# Nanobody mutations against Naegleria enhancer of rudimentary homolog

Target, enhancer of rudimentary homolog from Naegleria: MSKGHSILLVQFEKSAQSRTYFDYESVSEMADGVCKLFERSLKKINSSKSKVQYSVADLHDWIDRLTDITCLTFKDAAYIPHDRDWIKKTVYNHLKKTVEKANKSNNNNN

Starting nanobody, numbered sequentially along the chain: QVQLVESGGGPVEAGGSLRLSCAASGRDASFYNYAWFRQAPGKEREFLSVLRWTTGTSSIADSVKGRFTMSRDPAKITVYLQMNGLKPEDTAVYYCAAIAFFRFSDSPRPSDMDDWGQGTQVTVSS

Predicted structure:
């Protein structure tokens, strides 16, 4: 079994019909997936307005507006449940590492 | 996009109180913040209050601070404007409006709003 395999459980709206899940090969891919869902939501909501830059605070606000969100990560032959706050921290740390990697790449090219 | 229906307007005596309601509906209603504006005849729409949906925290325009308060009912995506100490100058059409959560401002302009209700008339007599 792949360590860090992740199942993201999401309820977007009050209706139970909006429940769905996504699976990812790693926690890092799960974090990217959350960012993609957020970006899709922004595009739908902001379709008639000028382009808007967003922050981690906006991403966290979006996560807080979801009716429910939970992540299950595979570790030691079992799936460990993680709550909304863990997901917010995980996505923040992922974005921070992505920025650090990009800065290091730019320095190496210069 | 959200649909907004205001209610609770009508005639009221000077010094009286009135509570306006705005029911929001639509698949994305929880991804907006909500505001109250008003428009007196011959005047531009005036900002009154905006509420951040997730926290229920509101900002109130200085012109009505101390008299008007904004609140919410998270169970039914409804916001309220409680108006106390009403004056004839408060006579206007009152509008509920919605703004996408990532464009929140403590004092949004009418042009910043994404969706508008039809408005409810408040008439304050002496």
């Amino acid at each position: 079994m792949s360590k860090g395999h992740s199942i993201l459980l999401v309820q977007f709206e009050k209706s139970a019909q909006s429940r769905t899940y996504f699976d990812y090969e790693s926690v890092s891919e799960m974090a990217d997936g959350v960012c993609k869902l957020f970006e899709r939501s922004l595009k739908k909501i902001n379709s008639s307005k000028s382009k808007v830059q967003y922050s981690v605070a906006d991403l966290h606000d979006w996560i807080d507006r979801l009716t429910d969100i939970t992540c299950l990560t595979f570790k030691d032959a079992a799936y460990i449940p993680h709550d909304r706050d863990w997901i917010k921290k995980t996505v923040y740390n992922h974005l921070k590492k992505t920025v650090e990697k990009a800065n290091k790449s730019n320095n190496n090219n210069n | 996009q959200v649909q907004l229906v205001e209610s609770g307007g009508g005639p009221v005596e000077a010094g009286g109180s009135l509570r306006l309601s705005c029911a929001a509906s639509g698949r994305d209603a929880s991804f907006y913040n909500y505001a109250w504006f008003r428009q007196a005849p011959g005047k531009e729409r005036e900002f009154l209050s905006v509420l951040r949906w997730t926290t229920g925290t509101s900002s109130i325009a200085d012109s009505v601070k101390g008299r008007f308060t904004m609140s919410r009912d998270p169970a039914k995506i409804t916001v309220y404007l409680q108006m106390n100490g009403l004056k004839p100058e408060d006579t206007a059409v009152y509008y509920c409006a919605a703004i996408a959560f990532f464009r929140f401002s403590d004092s949004p302009r009418p042009s910043d709003m994404d969706d508008w209700g039809q408005g409810t008339q408040v008439t304050v007599s002496s």

All structures and effects reported here come from computational prediction, not from measurement.

## CDR3 and the target helices

Trial 1 makes F101Y in CDR3 of the starting binder, which serves as the baseline. F101 rests against target F38, L42, D58, D61, W62 and R65. The predicted binding call for F101Y is a loss. The variant cannot be placed reliably on the target. Tyrosine adds only a hydroxyl, so the site may lack the room or the hydrogen-bond partner that this group needs.

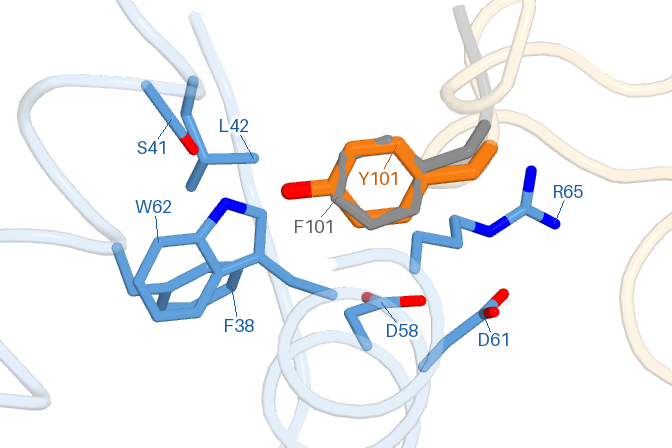
F101Y beside target F38, L42, D58, D61, W62 and R65, with the old side chain gray, the new one orange and target residues blue. The close-ups each come from a single predicted structure, whose polar contacts are dashed; the description keeps to bonds found in a majority of the models.

Trial 2 combines S30N in CDR1 with R103M in CDR3. The S30 backbone hydrogen-bonds to target R65, while R103 hydrogen-bonds to target N46 and lies against K49. Introducing the pair sharply lowers predicted affinity. No dependable pose emerges. Methionine removes both a charge and a hydrogen-bond donor, but this trial cannot separate the two mutations.

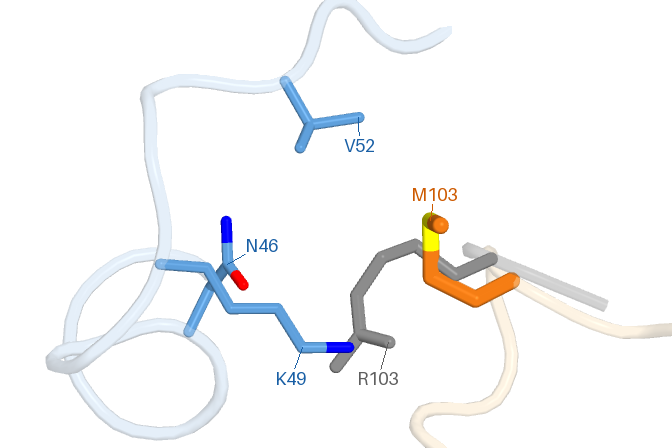
R103M near target N46, K49 and V52.

Trial 3 makes R103K alone, changing the same partner of target N46 and K49. For this variant, binding is expected to be on par with the baseline's. The lysine keeps no steady contact with the target. The arginine's hydrogen bond therefore seems dispensable, at least when a long, positive side chain remains.

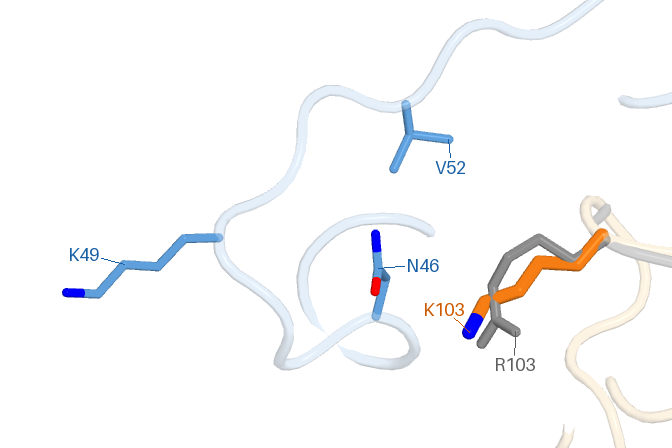
R103K near target N46, K49 and V52.

## CDR1 and CDR2 around target R65

Trial 4 makes Y32W in CDR1. Y32 leans on target I45 and hydrogen-bonds to R65 through its backbone. The model estimates that Y32W greatly diminishes binding. The variant's placement is uncertain. The larger indole may crowd I45 or displace the loop backbone that holds R65.

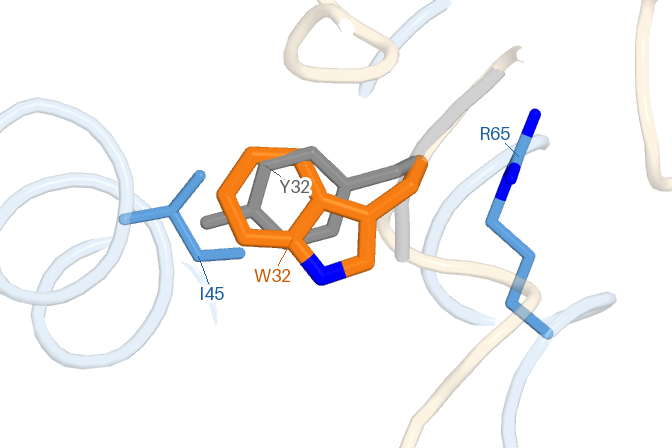
Y32W laid onto the baseline pose, with target I45 and R65.

Trial 5 pairs F31L in CDR1 with D112E in CDR3. F31 nestles among target I45, W62, R65 and L66, whereas D112 only grazes target K49. Predicted affinity following these mutations decreases steeply relative to the baseline. The complex is no longer modelled with confidence. Losing a well-packed ring is the likelier cause than lengthening a peripheral acid, although neither change is isolated.

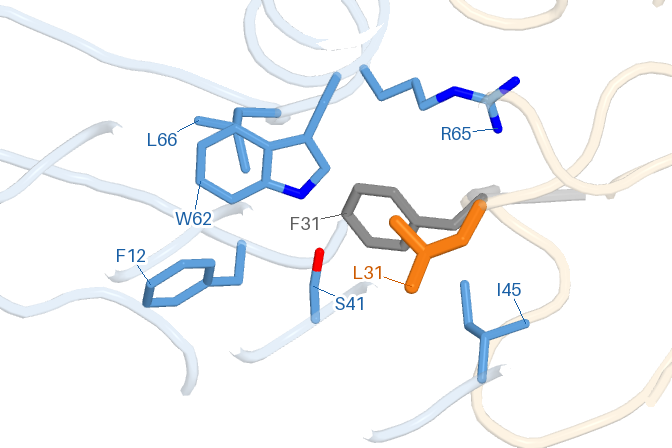
F31L among target F12, I45, W62, R65 and L66.

Trial 6 evaluates F31Y alone, at the ring that meets target I45, W62, R65 and L66. The result is predicted to be a much looser binder than the baseline. Again there is no trustworthy pose. Aromatic character is evidently not enough, and a hydroxyl probably fits poorly in these snug, largely nonpolar surroundings.

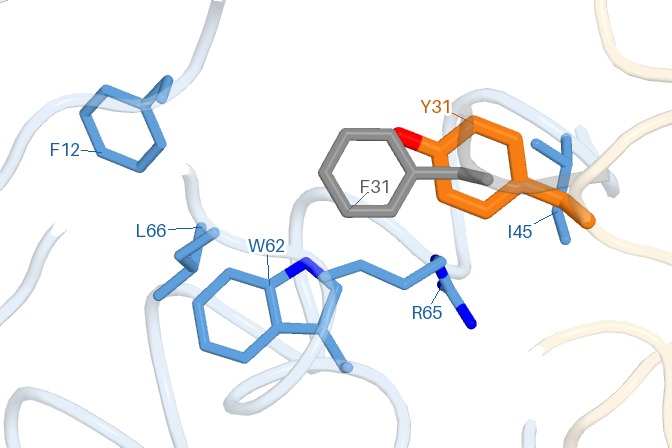
F31Y among target F12, I45, W62, R65 and L66.

Trial 7 combines T54I in CDR2 with D114G in CDR3. T54 lies against target R65, and D114 brushes target K49. The computed binding call is a large loss. The binder finds no well-defined position. Isoleucine puts a nonpolar group near charged target residues, and glycine removes an acid and may loosen CDR3; either could be responsible.

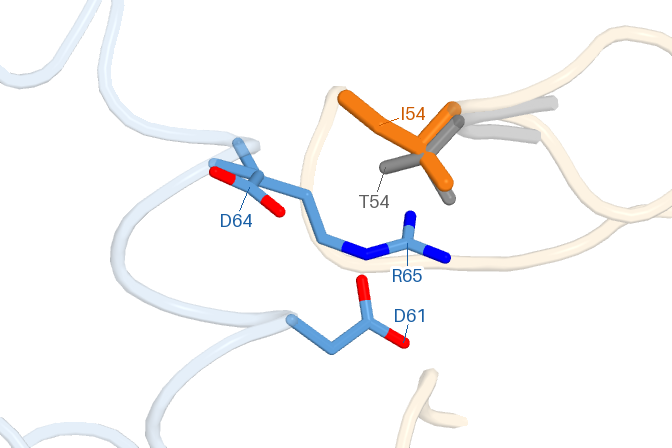
T54I near target D61, D64 and R65.

## The CDR3 tip and the neighboring loops

Trial 8 makes F101P, replacing the ring that contacts target F38, L42, D58, D61, W62 and R65. Introducing proline is predicted to lower affinity severely. No credible complex results. Proline cannot fill the space the ring leaves, and it also constrains the backbone, which may reshape the loop.

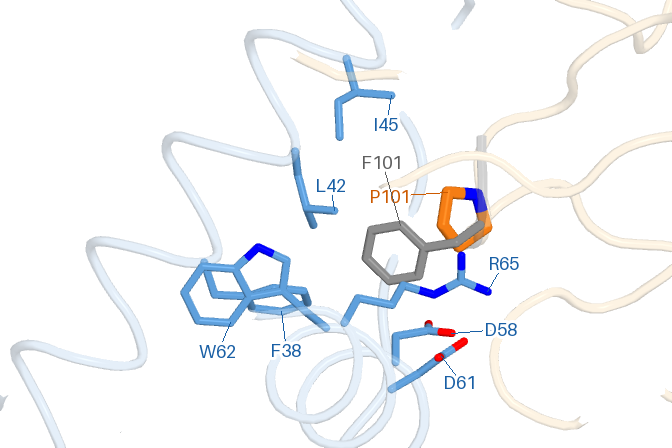
F101P laid onto the baseline pose, with target F38, L42, I45, D61, W62 and R65.

Trial 9 pairs S30E with F102D. S30 makes its backbone hydrogen bond to target R65, and F102 in CDR3 covers target L42, I45, N46, V52 and D58. For this variant, we would expect binding to be far weaker than the baseline's. Its pose is unresolved. An acid at binder position 102 could be repelled by target D58, and one at position 30 by target E13, but their effects cannot be told apart.

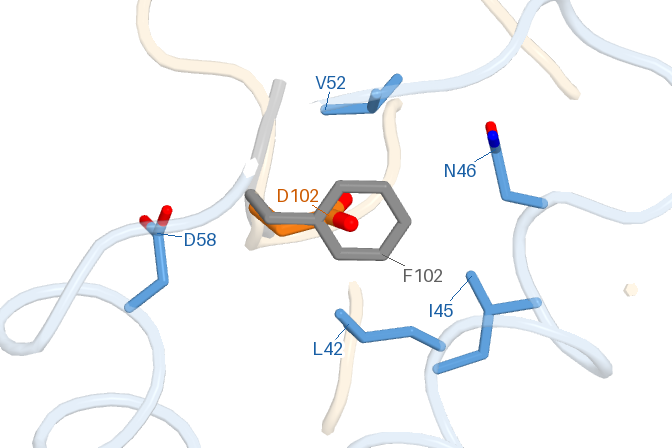
F102D laid onto the baseline pose, with target L42, I45, N46, V52 and D58.

Trial 10 combines S30N with W53F in CDR2. S30 holds target R65 through its backbone, and W53 makes only glancing contact with R65. The model estimates that the pair greatly boosts binding, and this design becomes the baseline.

N30 keeps the backbone bond and adds hydrogen bonds to the backbones of target F12 and R65, while F53 stays marginal. The amide plausibly ties CDR1 to two separate stretches of the target, although the smaller ring at position 53 may also contribute. Since S30N is accommodated here, R103M becomes the stronger suspect in trial 2.

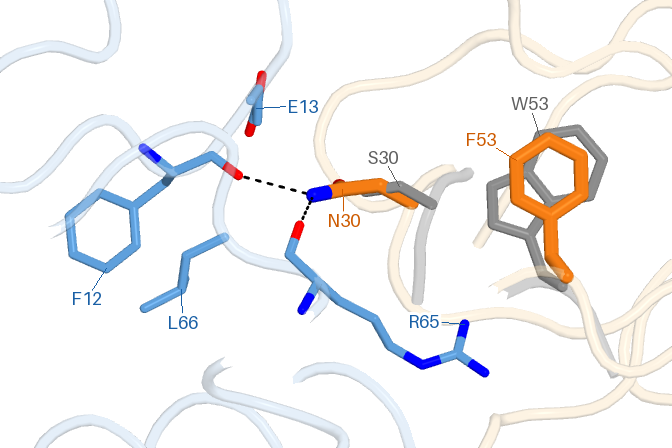
S30N and W53F, with target F12, E13, R65 and L66.

Trial 11 pairs R27P in CDR1 with F101L. In the new baseline, R27 sits near the like charge of target K44, and F101 still contacts the helical surface that includes target L42 and W62. Predicted affinity decreases markedly against this baseline. No reliable binding mode appears. Any relief of repulsion is apparently outweighed, perhaps because leucine fills the F101 site poorly or because proline distorts CDR1.

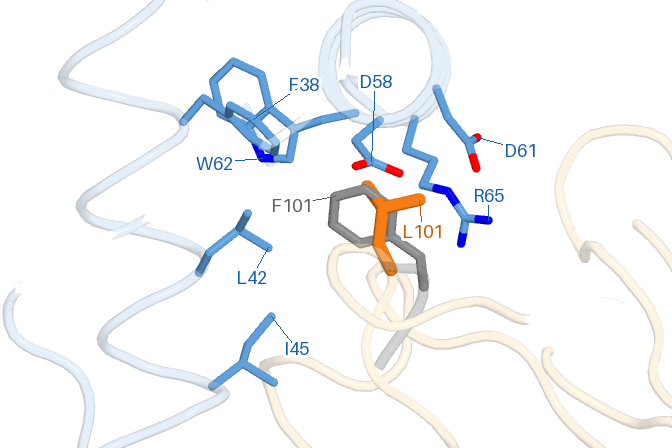
F101L beside target F38, L42, I45, D61, W62 and R65.

Trial 12 evaluates D28S in CDR1 together with R103Y. D28 forms a salt bridge with target K44 and lies near the like charge of E13, while R103 hydrogen-bonds to target N46. The resulting nanobody is predicted to bind far more loosely than the baseline. Its position on the target is indeterminate. The pair removes a salt bridge and exchanges a flexible cation for a bulky ring, and the share of each is unknown.

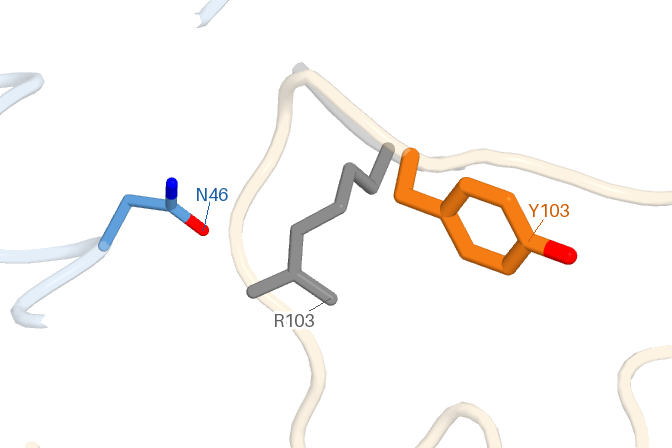
R103Y laid onto the baseline pose, with target N46.

Trial 13 combines F53I with F102N. F53 just reaches target R65, and F102 spreads over target L42, I45, N46, V52 and D58. The predicted binding call is a gain, and both mutations are carried forward.

I53 remains peripheral. N102 touches target L42 and hydrogen-bonds to N46. Binder A100 and F101 now contact target I45, while binder T54 loses a hydrogen bond to target D61. The small amide may let CDR3 settle closer to I45, though credit cannot go to either mutation alone. Position 102 thus need not be aromatic, which suggests that charge or the accompanying S30E explains trial 9.

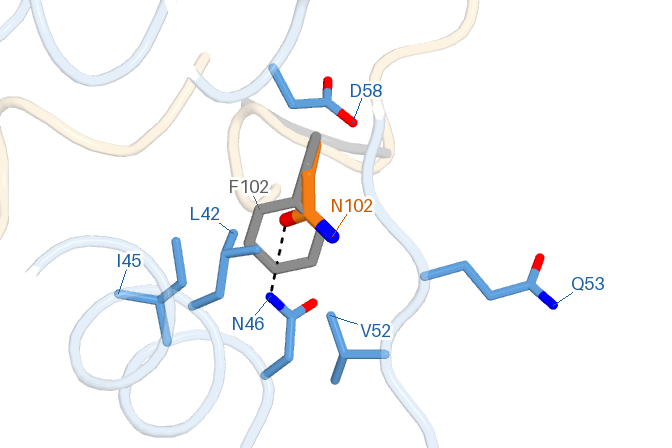
F102N beside target L42, I45, N46, V52 and D58.

## CDR1 between target K44 and R65

Trial 14 makes D28L. By now D28 rests against target K44 and I45 and forms a salt bridge with K44. Introducing leucine leaves predicted affinity about the same, so the baseline retains D28.

L28 lies along K44 without the ion pair. Binder F101 gains contact with target F38, but binder N30 loses its bond to the target F12 backbone and A100 leaves target I45. These changes may offset one another, and the salt bridge appears replaceable by nonpolar contact. That shifts some suspicion in trial 12 toward R103Y, although serine cannot pack as leucine does.

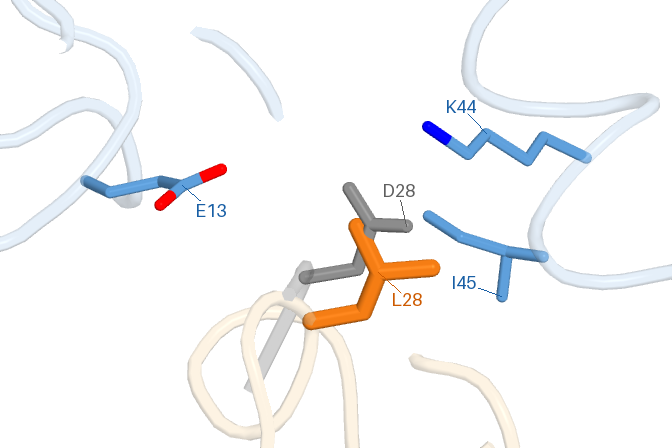
D28L near target E13, K44 and I45.

Trial 15 makes N33D in CDR1, where N33 hydrogen-bonds to target R65. For the N33D variant, binding is expected to be stronger than the baseline's, and the mutation is kept. D33 forms a salt bridge with R65. Aspartate has nearly the shape of asparagine, so it probably adds charge attraction without disturbing the fit. It may also offset the positive charge of binder R52, which lies close to the same arginine.

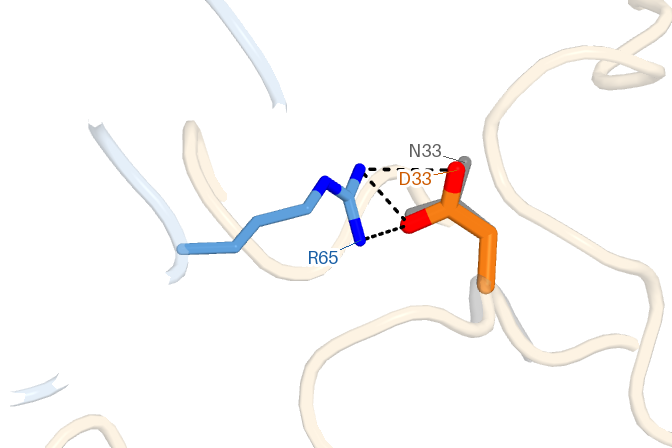
N33D with target R65.

## CDR1 and CDR3 around target I45

Trial 16 makes F101K. In the current baseline, F101 contacts target L42, I45, D58, D61, W62 and R65. The model estimates that F101K diminishes binding drastically. The variant has no convincing pose. Although target D58 and D61 could attract a lysine, the site seems to need a flat nonpolar face, and the new charge would also lie near R65.

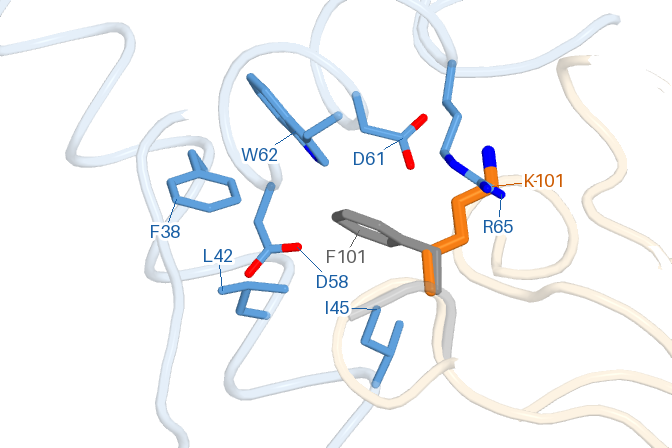
F101K laid onto the baseline pose, with target L42, I45, D58, D61, W62 and R65.

Trial 17 combines F31I with F101L. Both phenylalanines contact target I45, W62 and R65, with F31 also reaching L66 and F101 reaching L42, D58 and D61. Computed affinity falls far below that of the baseline. The complex cannot be modelled dependably. Neither mutation is isolated, but the result agrees with earlier trials in suggesting that branched aliphatic side chains do not reproduce the fit of these rings.

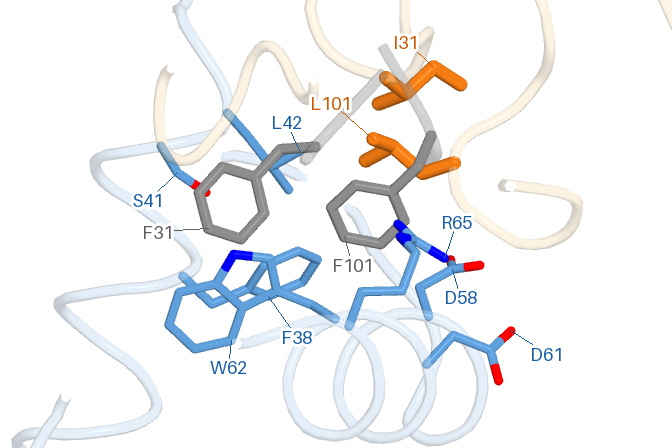
F101L, made together with F31I, beside target F38, L42, D58, D61, W62 and R65.

Trial 18 evaluates Y32L with R103Q. Y32 contacts target I45 and hydrogen-bonds to R65 through its backbone. R103 hydrogen-bonds to target N46 and lies against the like-charged K49. The resulting binder is predicted to hold the target much more loosely than the baseline does.

The pose shifts, leaving L32 only skimming target R40 and Q103 in faint contact with N46 and K49. Binder D28 loses its packing against target K44, and both A100 and F101 lose target I45. Y32 may help seat the two loops around I45, but R103Q could equally contribute.

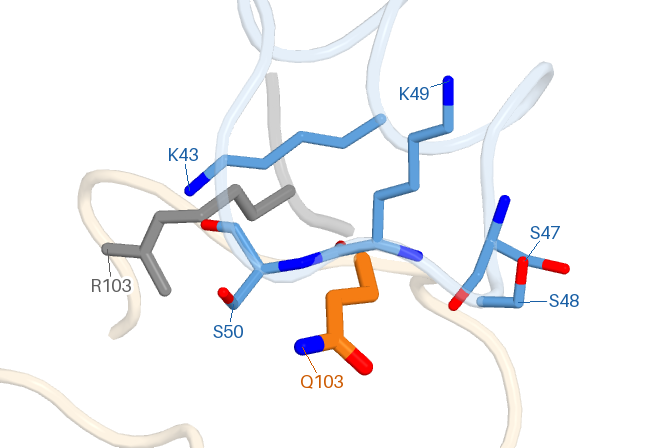
R103Q, with the baseline binder laid onto the new pose, near target K43, S47, S48, K49 and S50.

## The complete interface

The best design overall comes from trial 15 and carries S30N, N33D, W53I and F102N. Its interface is modelled with confidence, and it is predicted to bind far better than the starting nanobody.

Final sequence: QVQLVESGGGPVEAGGSLRLSCAASGRDANFYDYAWFRQAPGKEREFLSVLRITTGTSSIADSVKGRFTMSRDPAKITVYLQMNGLKPEDTAVYYCAAIAFNRFSDSPRPSDMDDWGQGTQVTVSS

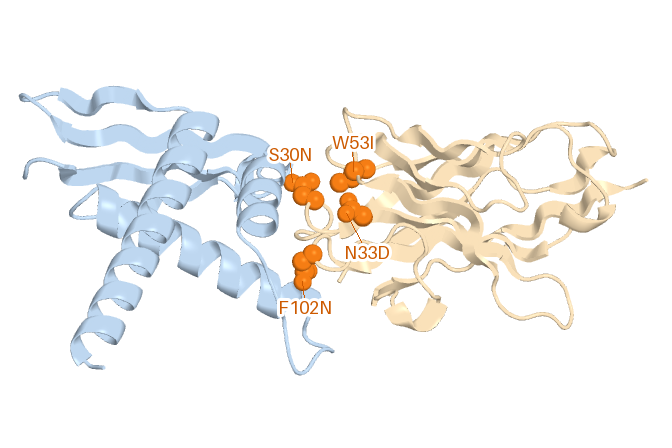
The final complex, with the target pale blue, the binder pale orange and side chains that differ from the start as orange spheres.

The predictions favor phenylalanine at binder positions 31 and 101, covering the target patch formed by L42, I45, W62, L66 and the stem of R65. Every variant altering either ring fares worse, even with tyrosine. Binder position 32, beside target I45, is likewise best left as tyrosine among the residues tried.

Around this core, the predictions favor compact polar side chains with matching partners. Aspartate at binder position 33 pairs with target R65, and binder R52 pairs with target D61. Asparagine at position 30 reaches the target backbone at F12 and R65, and asparagine at 102 bonds to target N46. Each asparagine arrives alongside a smaller residue at position 53, so their individual benefits remain inferred.

At the rim, binder position 28 accepts aspartate or leucine against target K44, and position 103 accepts arginine or lysine. The predictions argue against adding polarity to the core rings or bulk at position 32. Less certainly, since only paired mutations test them, they also disfavor acids at positions 30 and 102 and uncharged residues at 103.